The binder, a nanobody, covered a surface of 8-oxo-dGTP diphosphatase from Alicyclobacillus macrosporangiidus made up of several strands, an adjoining loop and a stretch of helix. All structures were generated by modelling, and the effects on binding were predicted from them rather than measured.

Target sequence: MAYALILDEKAQSVLMVQNADNASWTLPGGAVELGETLDRAVVREVYEETGLRIHVGRLVSVHERLWESRQEHVLFFTFTAEILGGEPRIMCPEEISAVEWVSISLANEYLSYHPGGVEALLHAGCPYVDESNME

Starting nanobody: QVQLQESGGGLVQPGGSLRLSCAASGSDFGKLYFGWYRQPPGKQREWVATISTKSNTLYADSVKGRFAISRDNAKNTVYLQMNDLKPEDTAVYYCNAQLGEDSSWGQGTQVTVSS

Structure prediction before any mutation:
Amino acid sequence: MAYALILDEKAQSVLMVQNADNASWTLPGGAVELGETLDRAVVREVYEETGLRIHVGRLVSVHERLWESRQEHVLFFTFTAEILGGEPRIMCPEEISAVEWVSISLANEYLSYHPGGVEALLHAGCPYVDESNME
Amino acid sequence: QVQLQESGGGLVQPGGSLRLSCAASGSDFGKLYFGWYRQPPGKQREWVATISTKSNTLYADSVKGRFAISRDNAKNTVYLQMNDLKPEDTAVYYCNAQLGEDSSWGQGTQVTVSS
Repeated sequence: MAYALILDEKAQSVLMVQNADNASWTLPGGAVELGETLDRAVVREVYEETGLRIHVGRLVSVHERLWESRQEHVLFFTFTAEILGGEPRIMCPEEISAVEWVSISLANEYLSYHPGGVEALLHAGCPYVDESNME
Repeated sequence: QVQLQESGGGLVQPGGSLRLSCAASGSDFGKLYFGWYRQPPGKQREWVATISTKSNTLYADSVKGRFAISRDNAKNTVYLQMNDLKPEDTAVYYCNAQLGEDSSWGQGTQVTVSS
């Protein structure tokens, strides 16, 4: 799973999406497809869900969940991203029931698995290298 | 499991007000996120408002400034105060409770705004 952390110009709100099936609020993003790099998956998923074109920045978080009831093991990669163009809207209503700018306070509740919240993520990072595009 | 029962729907004239209630039972109310949704005639269900465990709120643009979601943890009840109602607000209104990725839905209450 690859996600985008996108803030508004004033850095007071985070772009989040509501999943239609369970009403959960998450960062925009989704599954990485076969043959796809993490950063390309983020760009594709953000466009498919919100209609936004983005530039992918730093990798700021990796988190992991085991769902024993589903027999699933999922890794989540979160990148900072900046809007290049478009306006956020619902592009796939079967999967996404809302696209909204969410206050940092409320975003931190939905992202509680990040103990320092959005602010800590903005100051985090490690190198991300796509060897496929190296010259 | 959480059980939800909506009430307070009805027929109202444009510009009028209604207050919807959602009574919750069967789980720890204070750990739940709540939302209101609506399904207009012949349309898909759409999100209206959310309230967190800390009473942080979020609203769809179409209802901002007119609707207010609130919660009363002592009564295990969530409310939707709907003011300045318009014909496009006509829908079945559903309460939703969420714990993590698990959610529960009420049966809905009809709101009709007729000129």

Residues are numbered sequentially along each chain, not by an antibody scheme. Initially, binder Tyr33, Ser52 and Asn56 hydrogen-bonded to Glu109 on the target helix, while binder Trp47 and Leu58 lay against the strands around target Trp25 and Glu100. Each mutant was made from, and compared with, the best design so far, called the template.

## Mutant 1

With p.Gln98Ser and p.Glu101Asn in CDR3, computed binding went down. Binder Gln98 had rested against target Ser24, and binder Glu101 had formed a salt bridge with target Arg65. The shorter, neutral replacements only grazed the target, so either loss could have contributed.

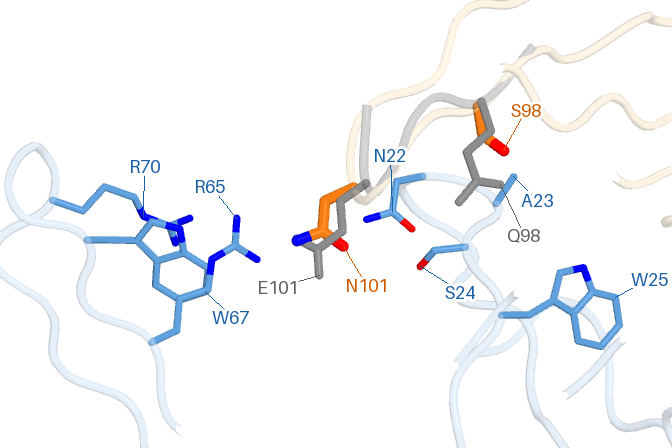
Mutations p.Gln98Ser and p.Glu101Asn, with old side chains gray, new ones orange, and target residues, including Asn22, Ser24 and Arg65, blue. Throughout, dashed lines are the polar contacts of just the one model drawn; the text follows the consensus of the predictions, so the two can differ.

## Mutant 2

The pair p.Thr57Ser (CDR2) and p.Gln98Asn (CDR3) came out ahead in the prediction and became the template. Position 57 stayed marginal, while position 98 traded packing against target Ser24 for a hydrogen bond to the target's Asn22 backbone. Binder Ser103 also reached that residue, though binder Tyr33 lost a hydrogen bond to target Glu109. A closer fit to the loop may have helped, but neither mutation was tested alone.

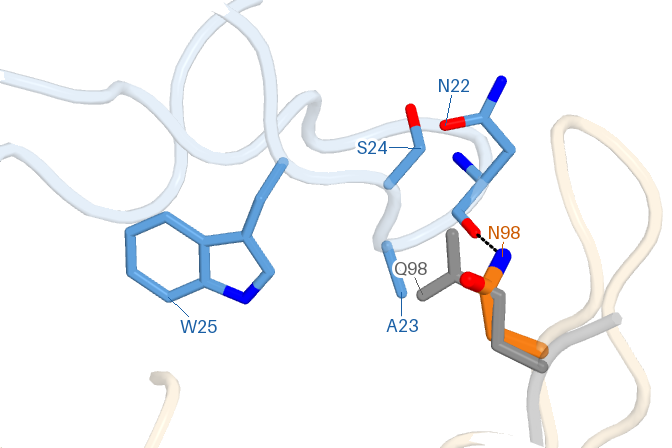
Mutation p.Gln98Asn beside target Asn22, Ala23, Ser24 and Trp25.

## Mutant 3

In CDR2, p.Tyr59Phe left computed binding about the same and was not kept. Either ring merely brushed target Glu100, suggesting that the hydroxyl contributed little.

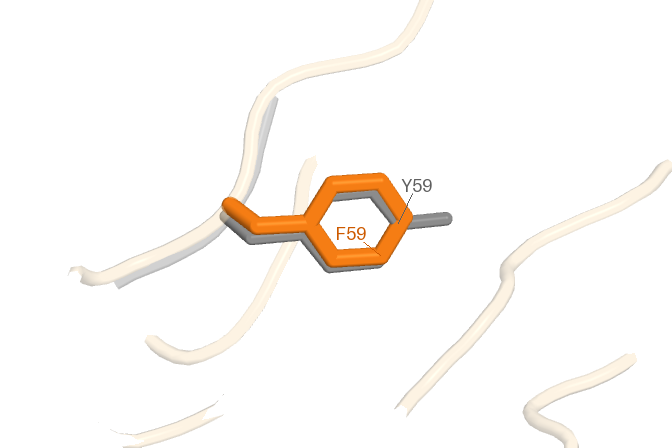
Mutation p.Tyr59Phe, with no target residue near enough to draw.

## Mutant 4

The CDR2 mutation p.Ser52Asp was predicted to impair binding severely. The serine had hydrogen-bonded to target Glu109, whereas the mutant could not be placed reliably. A larger, negatively charged side chain would probably crowd and repel that glutamate.

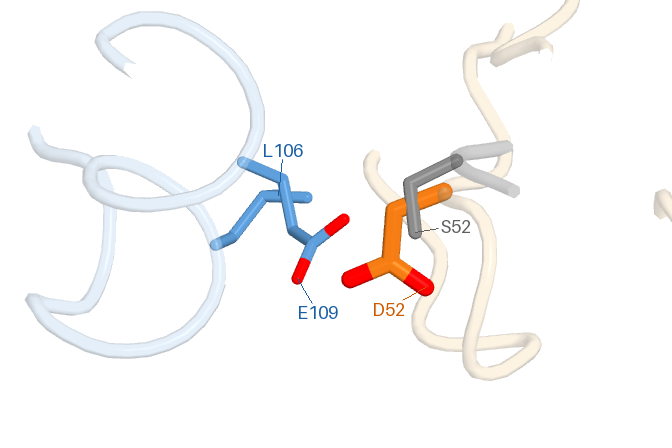
Mutation p.Ser52Asp near target Leu106 and Glu109.

## Mutant 5

Together, p.Thr50Ala and p.Thr53Asn in CDR2 lowered computed binding. Alanine lacked the hydroxyl through which binder Thr50 had bonded to target Trp25, and position 53 remained at the fringe of target Glu109. The lost bond was a plausible cause, though not isolated, and new packing of binder Leu58 against target Val102 did not compensate.

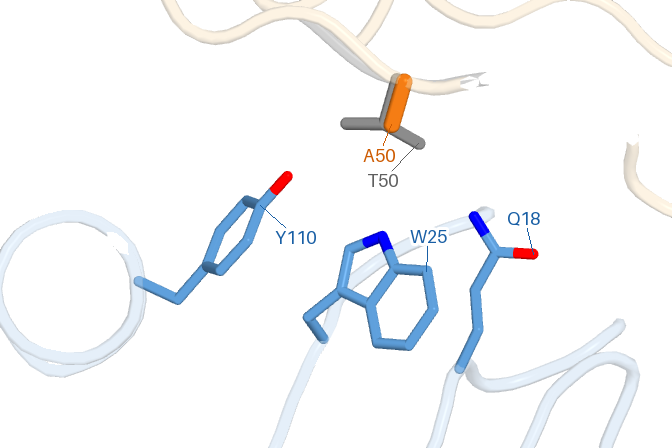
Mutation p.Thr50Ala among target Gln18, Trp25 and Tyr110.

## Mutant 6

The CDR3 combination of p.Asn96Ser and p.Ser103Phe came out behind in the prediction. Position 96 lost its faint contact with target Ala23, while the phenylalanine kept position 103 against target Asn22 and extended to Ala23. Binder Tyr33 also regained a hydrogen bond to target Glu109. These mostly added contacts did not explain the decline.

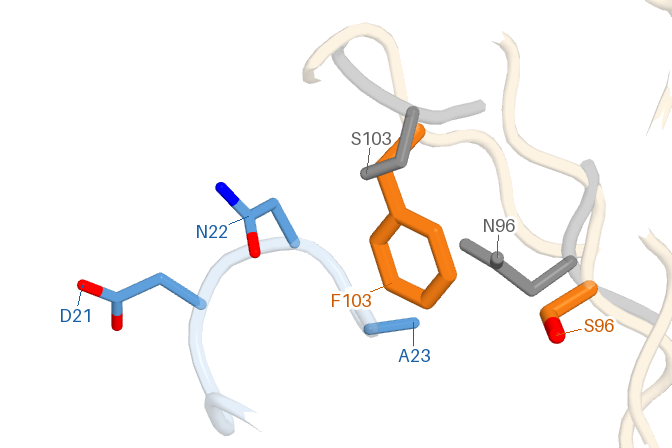
Mutations p.Asn96Ser and p.Ser103Phe by target Asp21, Asn22 and Ala23.

## Mutant 7

Computed binding fell sharply with p.Ser52Lys in CDR2. Although lysine could in principle pair with target Glu109, no dependable complex emerged. With both charges disfavored, the site appeared to need serine's small size and hydrogen-bonding hydroxyl.

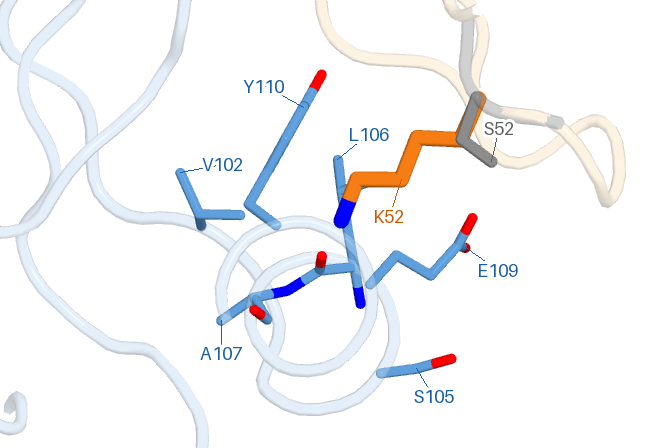
Mutation p.Ser52Lys, laid onto the template's pose, near target Leu106, Glu109 and Tyr110.

## Mutant 8

Combining p.Tyr33Ala (CDR1) with p.Thr50Ser (CDR2) was predicted to impair binding greatly, and the mutant's position was uncertain. Binder Tyr33 had bonded to the backbone of target Glu109 and leaned on target Tyr110, while binder Thr50 had bonded to target Trp25. Serine retained a hydroxyl, so the missing ring was the likelier cause, though threonine's methyl group may also have mattered.

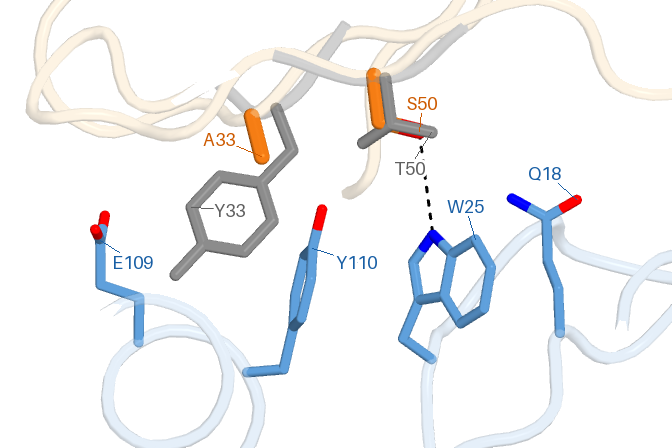
Mutations p.Tyr33Ala and p.Thr50Ser with target Trp25, Glu109 and Tyr110.

## Mutant 9

With p.Thr53Pro in CDR2, computed binding went up substantially, and the mutation was carried forward. Proline, like threonine, scarcely met target Glu109, but its neighbors gained contacts. The backbone of binder Lys54 bonded to that glutamate, and binder Asn56 and Leu58 settled against target Ser105 and Val102, respectively. Proline's restricted backbone may have held the loop in a shape suited to the helix.

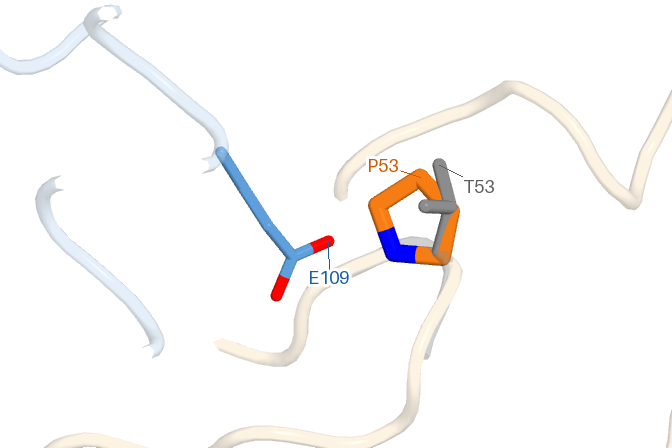
Mutation p.Thr53Pro next to target Glu109.

## Mutant 10

The mutant carrying p.Asn56Tyr (CDR2) and p.Ser103Thr (CDR3) came out far behind in the prediction and had no reliable pose. Binder Asn56 had fitted against target Ser105 and Leu106 while bonding to Glu109, and binder Ser103 had met target Asn22. A bulky ring may not have fitted beside the helix, although the threonine could have shared the blame.

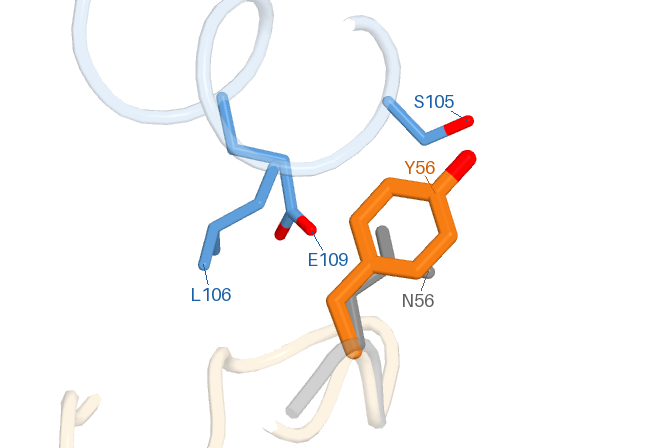
Mutation p.Asn56Tyr, laid onto the template's pose, beside target Ser105, Leu106 and Glu109.

## Mutant 11

Predicted binding was essentially unchanged by p.Lys54Asn in CDR2, so lysine stayed. Asparagine preserved the packing and backbone hydrogen bond with target Glu109 and added a side-chain bond. That addition may only have offset the loss of a positive charge near the glutamate.

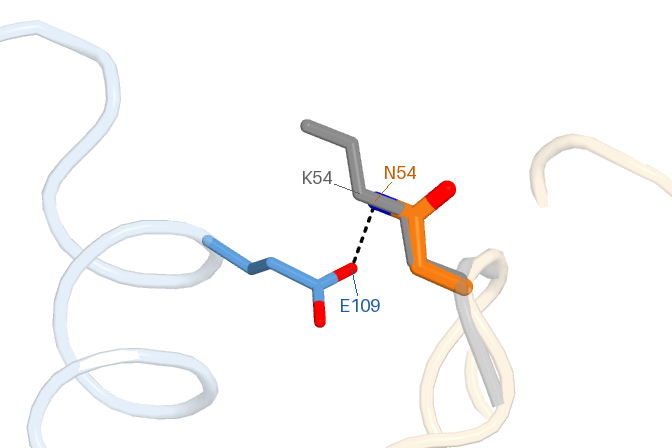
Mutation p.Lys54Asn alongside target Glu109.

## Mutant 12

In CDR3, p.Asn98Ile drove computed binding steeply down. Asparagine lay against target Ala23 in this template, as did isoleucine. However, binder Thr50 lost its bond to target Trp25, and binder Ser103 lost its packing with target Asn22, suggesting that the branched, nonpolar side chain disturbed the wider fit.

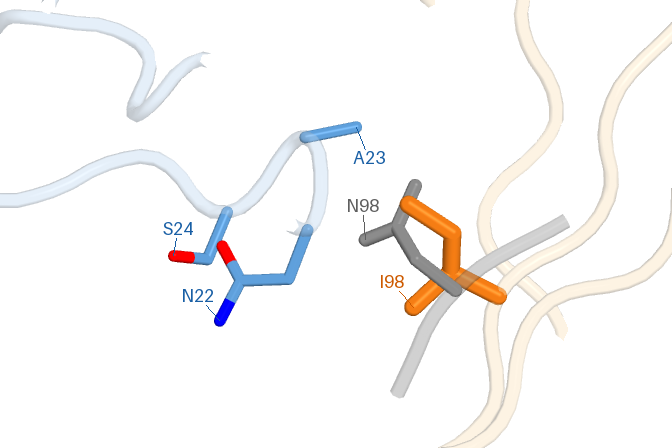
Mutation p.Asn98Ile near target Asn22, Ala23 and Ser24.

## Mutant 13

The CDR3 mutation p.Asn96Phe came out about level in the prediction and was not adopted. The ring made fuller contact with target Ala23, and binder Tyr37 and Asn98 gained hydrogen bonds to target Ser97 and Asn22, respectively. These gains were apparently cancelled as binder Thr50 lost its bond to target Trp25 and binder Asn56 its packing against target Ser105.

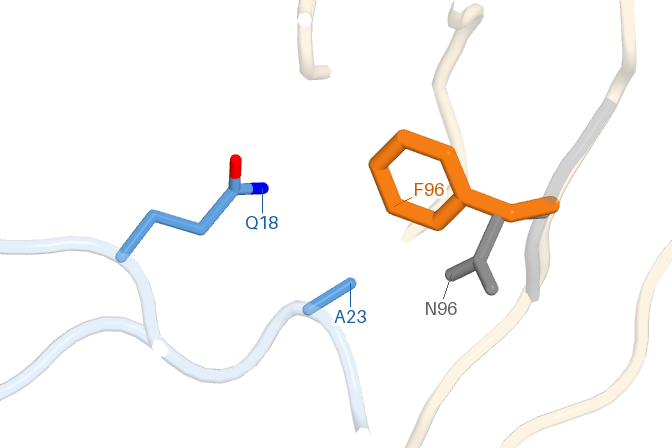
Mutation p.Asn96Phe with target Gln18 and Ala23.

## Mutant 14

In CDR1, p.Tyr33Phe was predicted to improve binding and entered the template. The ring still lay against target Glu109 and Tyr110, although the bond to the glutamate's backbone was gone. Binder Thr50 gained packing with target Tyr110, and binder Tyr37 and Trp105 with target Ala23, while binder Leu58 eased away from target Val102. The ring therefore seemed to matter more than its hydroxyl.

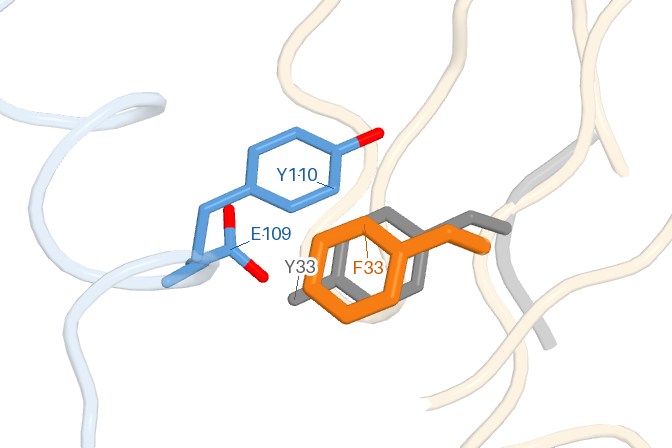
Mutation p.Tyr33Phe beside target Glu109 and Tyr110.

## Mutant 15

Computed binding dropped heavily with p.Thr50Trp and p.Leu58Trp in CDR2, and no convincing placement was found. Both original residues had contacted target Trp25, the threonine also meeting target Tyr110 and the leucine target Glu100 and Leu106. Two indole rings probably overfilled this space, though their separate effects were unknown.

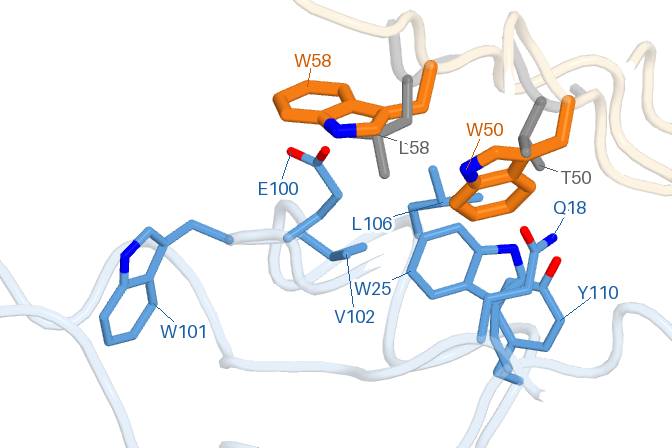
Mutations p.Thr50Trp and p.Leu58Trp among target Trp25, Glu100, Leu106 and Tyr110.

## Mutant 16

The CDR2 mutation p.Leu58Ile made no appreciable difference to computed binding, and leucine was retained. Isoleucine kept contact with target Glu100 and Leu106 but exchanged Trp25 for Val102, while binder Trp105 lost its packing with target Ala23. The patch seemed to accept either aliphatic shape.

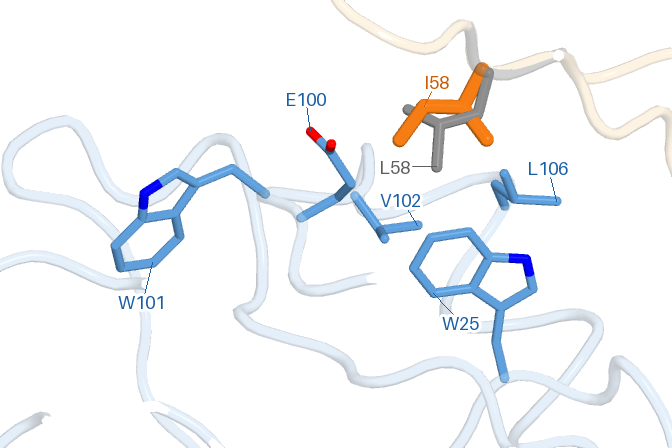
Mutation p.Leu58Ile by target Trp25, Glu100, Val102 and Leu106.

## Mutant 17

Introducing p.Lys54Val (CDR2) and p.Ser103Asp (CDR3) was predicted to impair binding strongly. Position 54 lost its backbone bond and packing with target Glu109, whereas position 103 stayed against target Asn22. Binder Thr50, Asn56 and Glu101 also lost packing with target Tyr110, Ser105 and Trp67, respectively. Valine may have distorted CDR2, or aspartate may have been repelled by target Asp21.

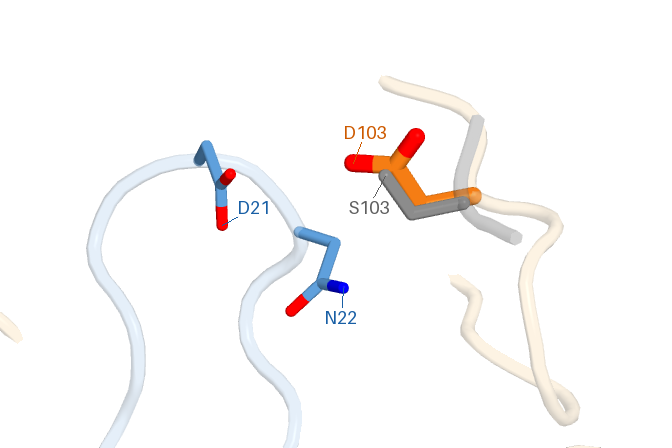
Mutation p.Ser103Asp near target Asp21 and Asn22.

## Final design and target preferences

The best design was mutant 14, which carried p.Tyr33Phe, p.Thr53Pro, p.Thr57Ser and p.Gln98Asn. It came out far ahead of the starting nanobody in the prediction, with a confidently modelled interface.

Final nanobody: QVQLQESGGGLVQPGGSLRLSCAASGSDFGKLFFGWYRQPPGKQREWVATISPKSNSLYADSVKGRFAISRDNAKNTVYLQMNDLKPEDTAVYYCNANLGEDSSWGQGTQVTVSS

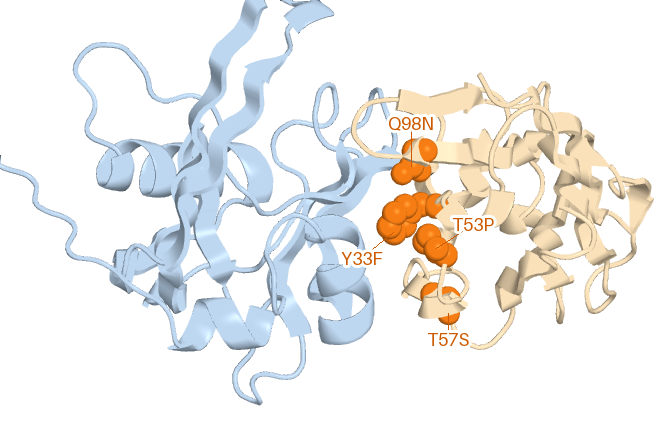
The final complex, with the target pale blue, the binder pale orange, and side chains that differ from the start as orange spheres.

At the helix, the predictions favor compact, neutral hydrogen-bond partners for target Glu109, supplied by binder Ser52, Asn56 and the backbone at position 54, with Pro53 probably shaping the loop. Target Tyr110 is best met by a ring at binder position 33, with phenylalanine preferred to tyrosine.

Around target Trp25, they favor threonine at binder position 50 and leucine or isoleucine at 58. The binder's framework residues Tyr37 and Trp47 also cover the strands but were never varied. In CDR3, they favor small polar residues near the target loop (binder Asn98 and Ser103) and a glutamate at 101, which paired with target Arg70 in the final model.

The predictions argue against charged residues at binder position 52 and isoleucine at 98. On the less certain evidence of paired mutations, they also discourage large aromatics at 50, 56 or 58, valine at 54 with aspartate at 103, and removal of the ring at 33, the hydroxyl at 50 or the charge at 101.